# Side-chain changes in a minibinder against ribonuclease P protein

The target was the ribonuclease P protein component from Porphyromonas.

Target sequence: MTKPERLYLRDDIRCLFEKSSGSFIAYPLRVVYRIAPKSEGKEPALSVLISVAKKRFKHAVDRNRVKRLIREAYRVQKSPLYNEVEAKGLTIHFALLMLDKELPSFSQVTAAVQKTLRRLEREVARYEQ

Starting binder sequence: DMIPVIIEIYISAFEDYLDEGDYDEFDRLGNQLIEFLRENGLDYLIKYAEKAMQADSDEEFDKADDELGKLFDESQ

The predicted pose of the binder on its target:
């Protein structure tokens, strides 16, 4: 995940929640997303934020471990959606919120990210400007 | 109520930048949180958000985060 793909490099965290296109669950993740036309042509097609709250994982090392699992799963699966969204001149801002208090396996995270990306692909396909 | 969720998101993002040592983006994100707190009438939390922003260790960060969360809960 590159610096431009990180959602919070822009002033977009508030916009994601105030102007969201929707949300859904891909257990153990909750997803909040916003689809919009790409502004000024320099914005990345996908910008993602990963949140692991202290109330779910008390220790920072565990929170960072969960974040790394999610980042890895996203990195290896993101390209088909990224290319489709780029080709349509759109951008997606989304947050992946960890719902569970137990450390997930990489297989569980991979499956959840896959469901997330497939659902976002369907939402992009039906997006009307 | 999305305010607690948004605050959690900012705090989780602070941890990312603190771990990576990217202090320019850390400051920019901190300013966004402070602006969000002001816009939502949560000025009393700004001092504690600033303590989390200035933390030099995970222990200091966790303490500031605990104080911020406790004060927010007490105001509810």
């Amino acid at each position: 995940m590159t610096k431009p793909e990180r959602l919070y490099l822009r002033d977009d965290i508030r916009c994601l929640f105030e102007k969201s296109s929707g949300s859904f669950i891909a257990y153990p993740l909750r997803v909040v997303y916003r689809i919009a036309p790409k502004s000024e042509g320099k914005e990345p097609a996908l910008s993602v934020l990963i949140s692991v709250a202290k109330k779910r994982f008390k220790h920072a090392v565990d929170r960072n471990r969960v974040k790394r699992l999610i980042r890895e799963a996203y990195r290896v699966q993101k390209s088909p959606l990224y290319n489709e969204v780029e080709a349509k001149g759109l951008t997606i801002h989304f947050a992946l919120l960890m719902l569970d208090k137990e450390l997930p396996s990489f297989s569980q995270v991979t499956a959840a990210v896959q469901k997330t990306l497939r659902r976002l692909e369907r939402e992009v396909a039906r997006y009307e400007q | 109520d999305m305010i607690p969720v948004i605050i959690e998101i900012y705090i989780s993002a602070f941890e990312d930048y603190l771990d990576e040592g990217d202090y320019d983006e850390f400051d920019r994100l901190g300013n966004q949180l402070i602006e969000f707190l002001r816009e939502n009438g949560l000025d009393y939390l700004i001092k504690y958000a600033e303590k989390a922003m200035q933390a030099d260790s995970d222990e200091e960060f966790d303490k500031a985060d605990d104080e911020l969360g406790k004060l927010f809960d007490e105001s509810q």

All structures and changes in binding were predicted computationally, and none was confirmed by measurement.

## Trial 1: I6→F/E39→D

Binder I6, in helix 1, lay against target F17, and binder E39, in helix 2, formed a salt bridge with target R14. For I6→F/E39→D, predicted binding was higher, and this variant became the parent sequence.

The new ring touched target I13, L16, F17 and V32, while the aspartate kept the salt bridge. Fuller coverage of this hydrophobic patch probably helped, although neither change was tested alone.

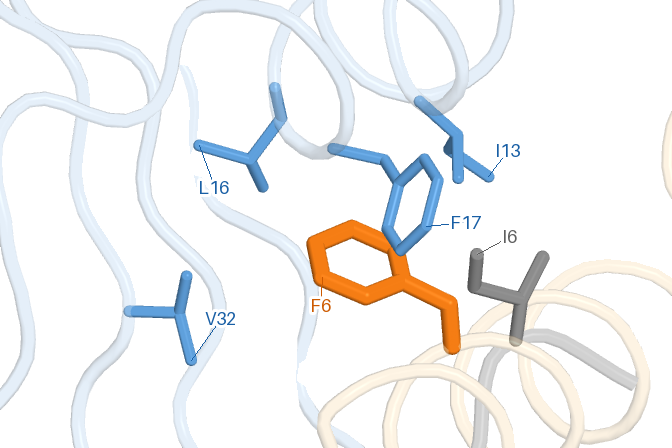
I6→F, with the old side chain gray, the new one orange, and target I13, L16, F17 and V32 blue. Each close-up shows one of several predicted models, with close polar atoms joined by dashes; only those that persist from model to model count as bonds in the text.

## Trial 2: A13→V

Binder A13, in helix 1, rested on target R10 and L49. Carrying A13→V, the binder formed a predicted interaction that roughly matched that of the parent sequence, which was retained.

Valine contacted only target L49, so its extra methyl groups apparently fitted without adding useful packing.

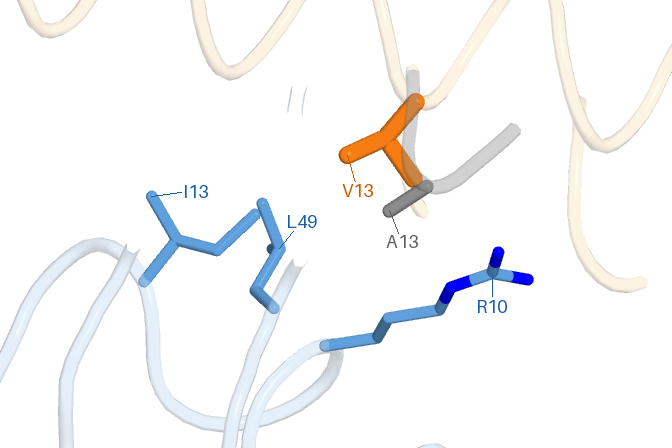
A13→V beside target R10, I13 and L49.

## Trial 3: F6→N/I9→L

Binder F6 covered the hydrophobic patch, and binder I9, a helical turn away, touched target I13, L49, A95 and L97. By prediction, F6→N/I9→L left the binder binding far less tightly, and the pair was dropped.

No reliable bound structure emerged. Replacing an aromatic ring with a small polar amide may have cost hydrophobic burial, but this trial could not separate the changes.

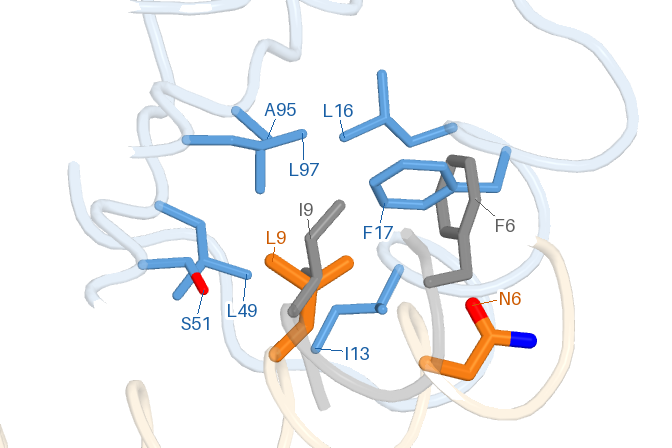
F6→N/I9→L among target I13, L16, F17, L49, A95 and L97.

## Trial 4: I9→L

Binder I9, which spanned target I13 and the strand residues L49, A95 and L97, was next changed alone. The modelled I9→L complex held about as tightly as that of the parent sequence, and isoleucine stayed.

Leucine lost target I13 but kept the strand contacts. This tolerance implicated F6→N in the preceding loss.

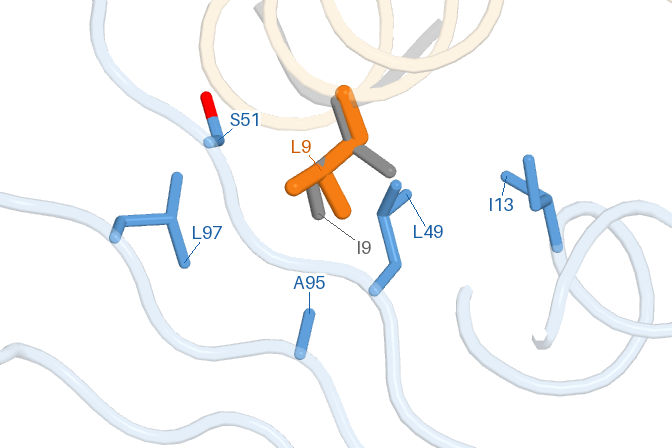
I9→L with target I13, L49, A95 and L97.

## Trial 5: E8→V

Binder E8, in helix 1, touched target A53 and L97, paired with R56, and hydrogen-bonded through its backbone to S51. Variant E8→V showed essentially no change in predicted affinity and was not kept.

Valine only grazed target S51, A53 and L97, suggesting that the glutamate's salt bridge contributed little overall.

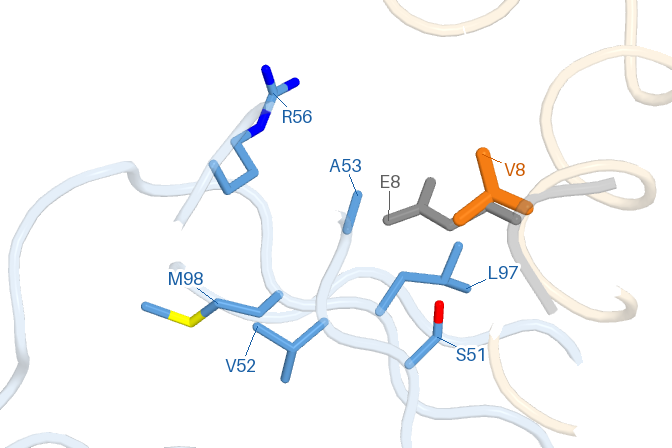
E8→V near target S51, A53, R56 and L97.

## Trial 6: L29→K/D62→E

Binder L29, in helix 2, lightly touched target R10 and I13. Binder D62, in helix 4, held target K54 by a salt bridge and a backbone hydrogen bond. Against the parent sequence, L29→K/D62→E was predicted to be weaker and was set aside.

The binder shifted. Its new lysine found no stable partner, while the glutamate met target H59 and A60 and hydrogen-bonded to the backbone of A60 and V61. Either change could have disturbed the fit.

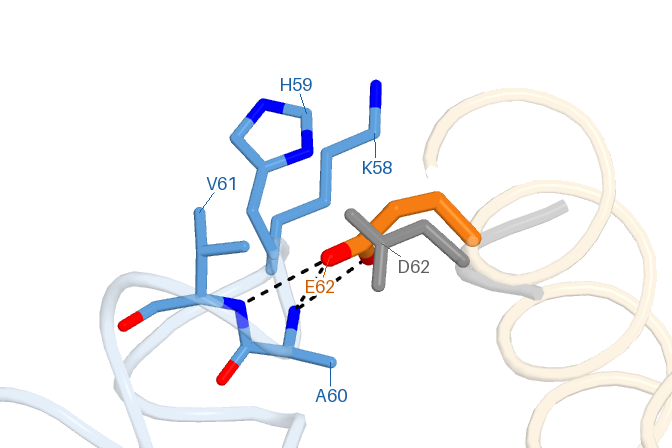
D62→E near target H59, A60 and V61, with the old binder superimposed on the new pose.

## Trial 7: Y17→V/F36→R

Binder Y17, in helix 1, contacted target L7 and R10, and binder F36, in helix 2, lay on target F17. For Y17→V/F36→R, computed binding was lower, so both rings stayed.

Valine touched target Y8 instead, and arginine merely brushed target R14. Lost aromatic packing at either site was a plausible cause.

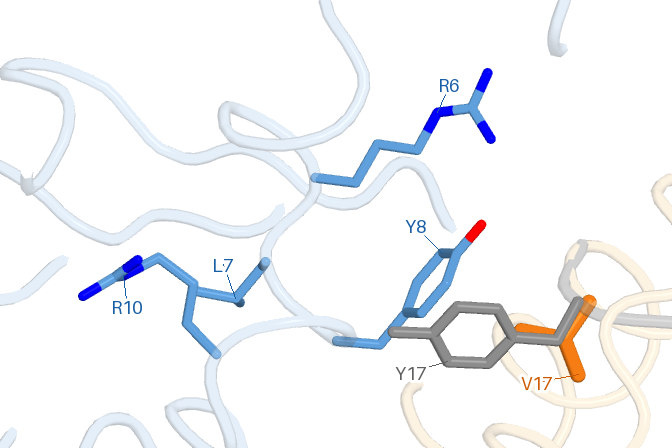
Y17→V beside target R6, L7, Y8 and R10.

## Trial 8: F6→Y

Binder F6 sat among target I13, L16, F17 and V32. Carrying F6→Y, the binder formed a weaker predicted interaction than the parent sequence, and the change was discarded.

Tyrosine touched target I13, R14 and F17 and hydrogen-bonded to the backbone of I13 and R14, but lost L16 and V32. Satisfying the hydroxyl probably drew the ring away from its nonpolar seat.

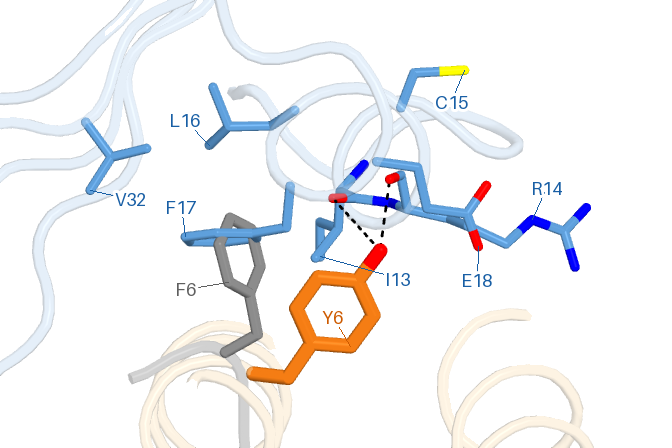
F6→Y among target I13, R14, L16, F17 and V32.

## Trial 9: Y10→L

Binder Y10, in helix 1, leaned on target I13 and hydrogen-bonded to the backbone of target R14. Y10→L was expected to leave the binder binding less tightly and was not adopted.

Leucine scarcely reached target I13. Its shorter reach and lack of a hydroxyl likely explained the loss.

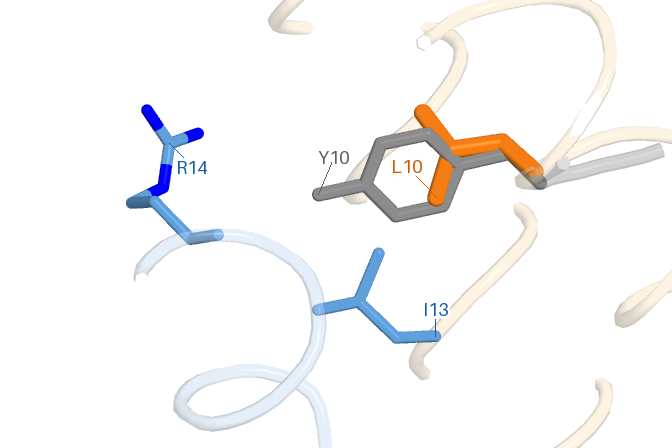
Y10→L next to target I13 and R14.

## Trial 10: Y10→Q/D19→S

Binder Y10 engaged target I13 and R14, whereas binder D19, farther along helix 1, only skimmed target N64. The Y10→Q/D19→S complex was predicted to hold less tightly, and the parent sequence stood.

The binder could not be placed with confidence. Together with the leucine result, this suggested a need for the tyrosine ring, although D19→S may have contributed.

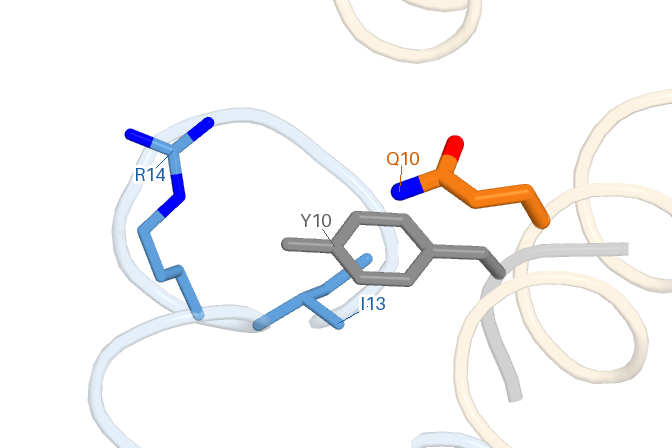
Y10→Q next to target I13 and R14.

## Trial 11: F6→L/D65→R

Binder F6 occupied the hydrophobic patch, and binder D65, in helix 4, paired with target K54. Variant F6→L/D65→R showed a loss in computed affinity and was dropped.

Leucine kept target I13 and F17 but missed L16 and V32, and arginine made no lasting contact. Reduced packing, the lost salt bridge, or both could have been responsible.

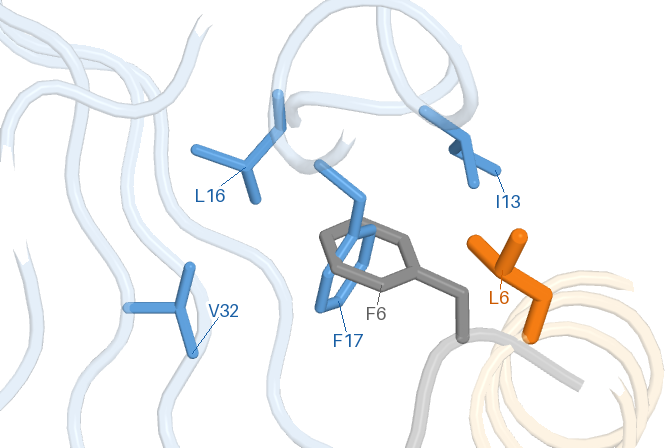
F6→L with target I13, L16, F17 and V32.

## Trial 12: L29→I

Binder L29 made only glancing contact with target R10 and I13. Against the parent sequence, L29→I was about equivalent in predicted binding, and leucine remained.

Isoleucine likewise just brushed target Y8 and I13. The position seemed too peripheral for branching to matter.

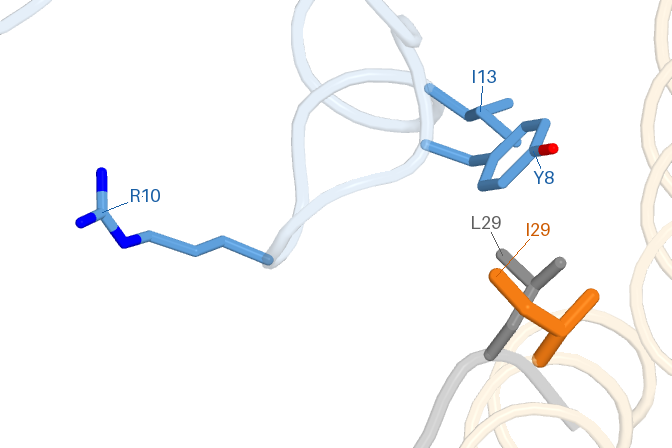
L29→I near target Y8, R10 and I13.

## Trial 13: A13→N

Binder A13 lay against target R10 and L49. For A13→N, predicted binding was far lower, and the change was rejected.

No dependable pose was available to inspect. Since the similarly sized valine had been tolerated, the likelier problem was a polar amide buried beside target L49.

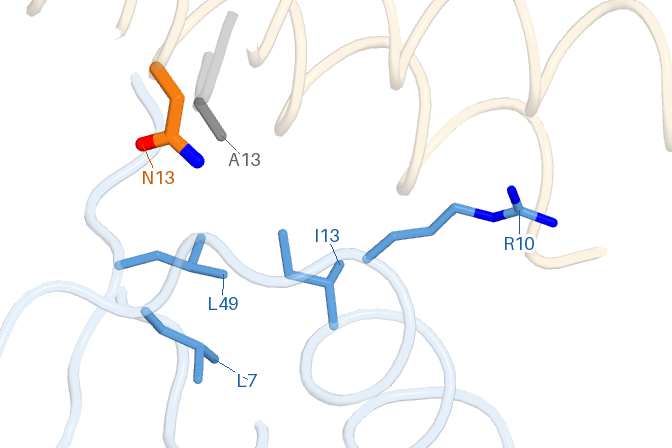
A13→N among target L7, R10, I13 and L49.

## Trial 14: E8→K/E15→K

In helix 1, binder E8 paired with target R56, and binder E15 with target R63 and K67. Carrying E8→K/E15→K, the binder formed a far weaker predicted interaction than the parent sequence, so both glutamates stayed.

The bound arrangement was uncertain. Because removing the charge of binder E8 had been tolerated, the probable causes were repulsion from this basic surface, loss of the binder E15 salt bridges, or both.

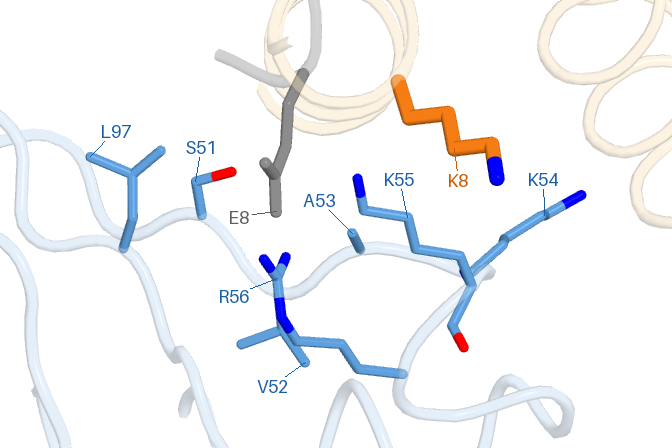
E8→K near target K54, K55, R56 and L97, with the variant superimposed on the earlier pose.

## Trial 15: A13→V/E25→R

Binder A13 touched target R10 and L49. Binder E25, in helix 2, rested on target L7, near the like-charged target D11. By prediction, A13→V/E25→R left the binder binding more tightly, and this became the parent sequence.

Valine contacted target R10, I13 and L49, while arginine kept target L7 and formed a salt bridge with D11. As A13→V alone had been neutral, turning repulsion into attraction probably drove the gain, perhaps with help from valine.

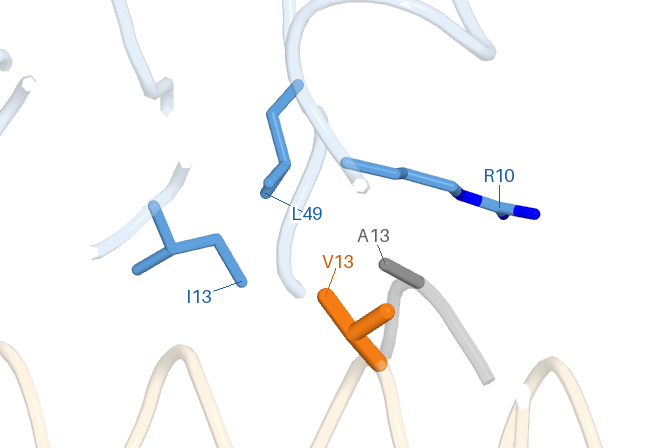
A13→V with target R10, I13 and L49.

## Trial 16: F6→I/R25→E

Binder F6 covered the hydrophobic patch, and binder R25 touched target L7 and paired with D11. The modelled F6→I/R25→E complex held less tightly than that of the parent sequence, which was retained.

The binder moved, with isoleucine touching only target F17 and glutamate pairing with target R10. The loss was consistent with the earlier gains, though it could not be assigned to either reversal.

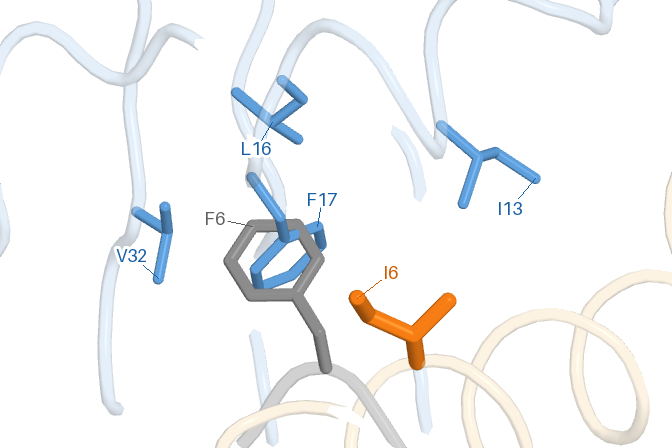
F6→I among target I13, L16, F17 and V32.

## Trial 17: D56→V

Binder D56, in helix 3, had no persistent contact with the target. Variant D56→V showed a large gain in predicted affinity and became the parent sequence.

Valine had no such contact either. Elsewhere, binder N40, D65 and F72 gained contacts with target F17, K54 and K55, respectively, while others were lost, including that of binder V13 with target I13. An effect on the binder's fold was possible, but the contacts did not explain the gain.

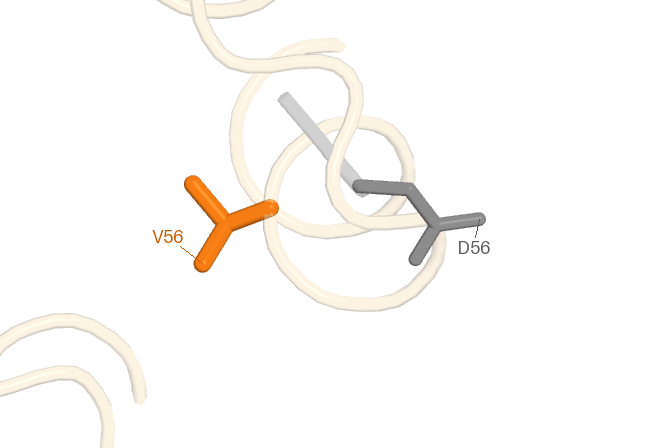
D56→V, with the old binder superimposed on the new pose and no target residue close enough to draw.

## Trial 18: F6→E/F72→T

Binder F6 lay on target I13, L16, F17 and V32, and binder F72, in helix 4, on target K55. Against the parent sequence, F6→E/F72→T was predicted to be far weaker and was discarded.

The binder shifted, leaving glutamate on target F17 alone and threonine grazing target K54. A charge on the hydrophobic patch was probably costly, although F72→T may have shared the blame.

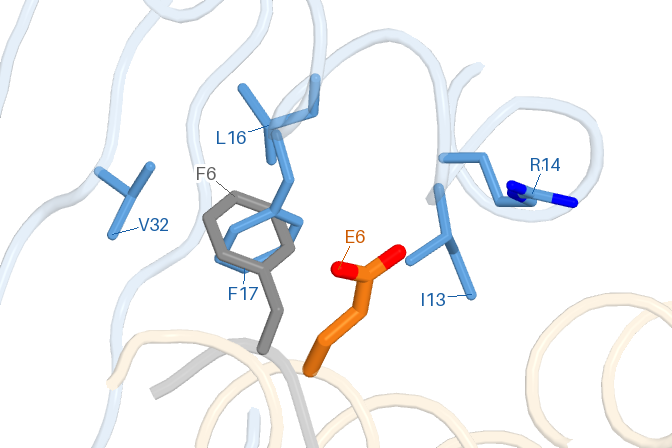
F6→E among target I13, R14, L16, F17 and V32.

## I6→F/A13→V/E25→R/E39→D/D56→V

The best design came from trial 17 and also carried the changes from trials 1 and 15. Its predicted binding was far stronger than that of the starting binder, and its interface was modelled with confidence.

Final binder sequence: DMIPVFIEIYISVFEDYLDEGDYDRFDRLGNQLIEFLRDNGLDYLIKYAEKAMQAVSDEEFDKADDELGKLFDESQ

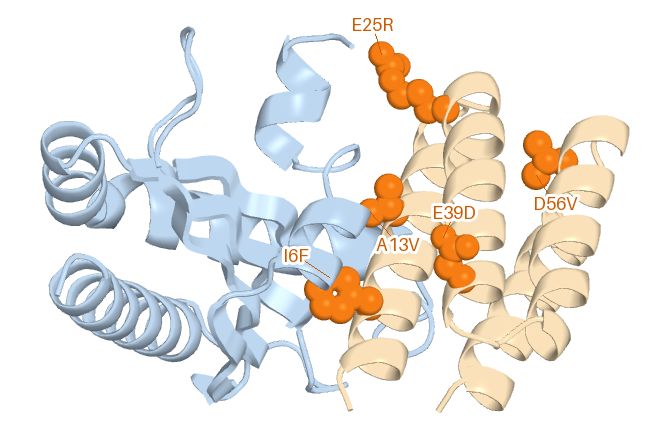
The final complex, with the target pale blue, the binder pale orange, and side chains that differ from the start as orange spheres.

The predictions favored a binder whose first helix laid a nonpolar face on target I13, F17, V32, L49 and L97. Along that helix they preferred phenylalanine at position 6, isoleucine or leucine at 9, tyrosine at 10, and alanine or valine at 13. Binder F36 supported this face from helix 2.

Around this core, the favored design set acids against the target's basic residues: binder D16, D19, D39, D65 and D73 paired with target K67, R63, R14, K54 and K55, respectively. The predictions also favored binder V56 and, alongside V13, binder R25, although none of these held a steady target contact in the final model.

The changes to avoid, by these predictions, were a smaller, polar or hydroxyl-bearing side chain at binder position 6, loss of the tyrosine at 10, an amide at 13, and lysines together at 8 and 15, facing the target's positive charges.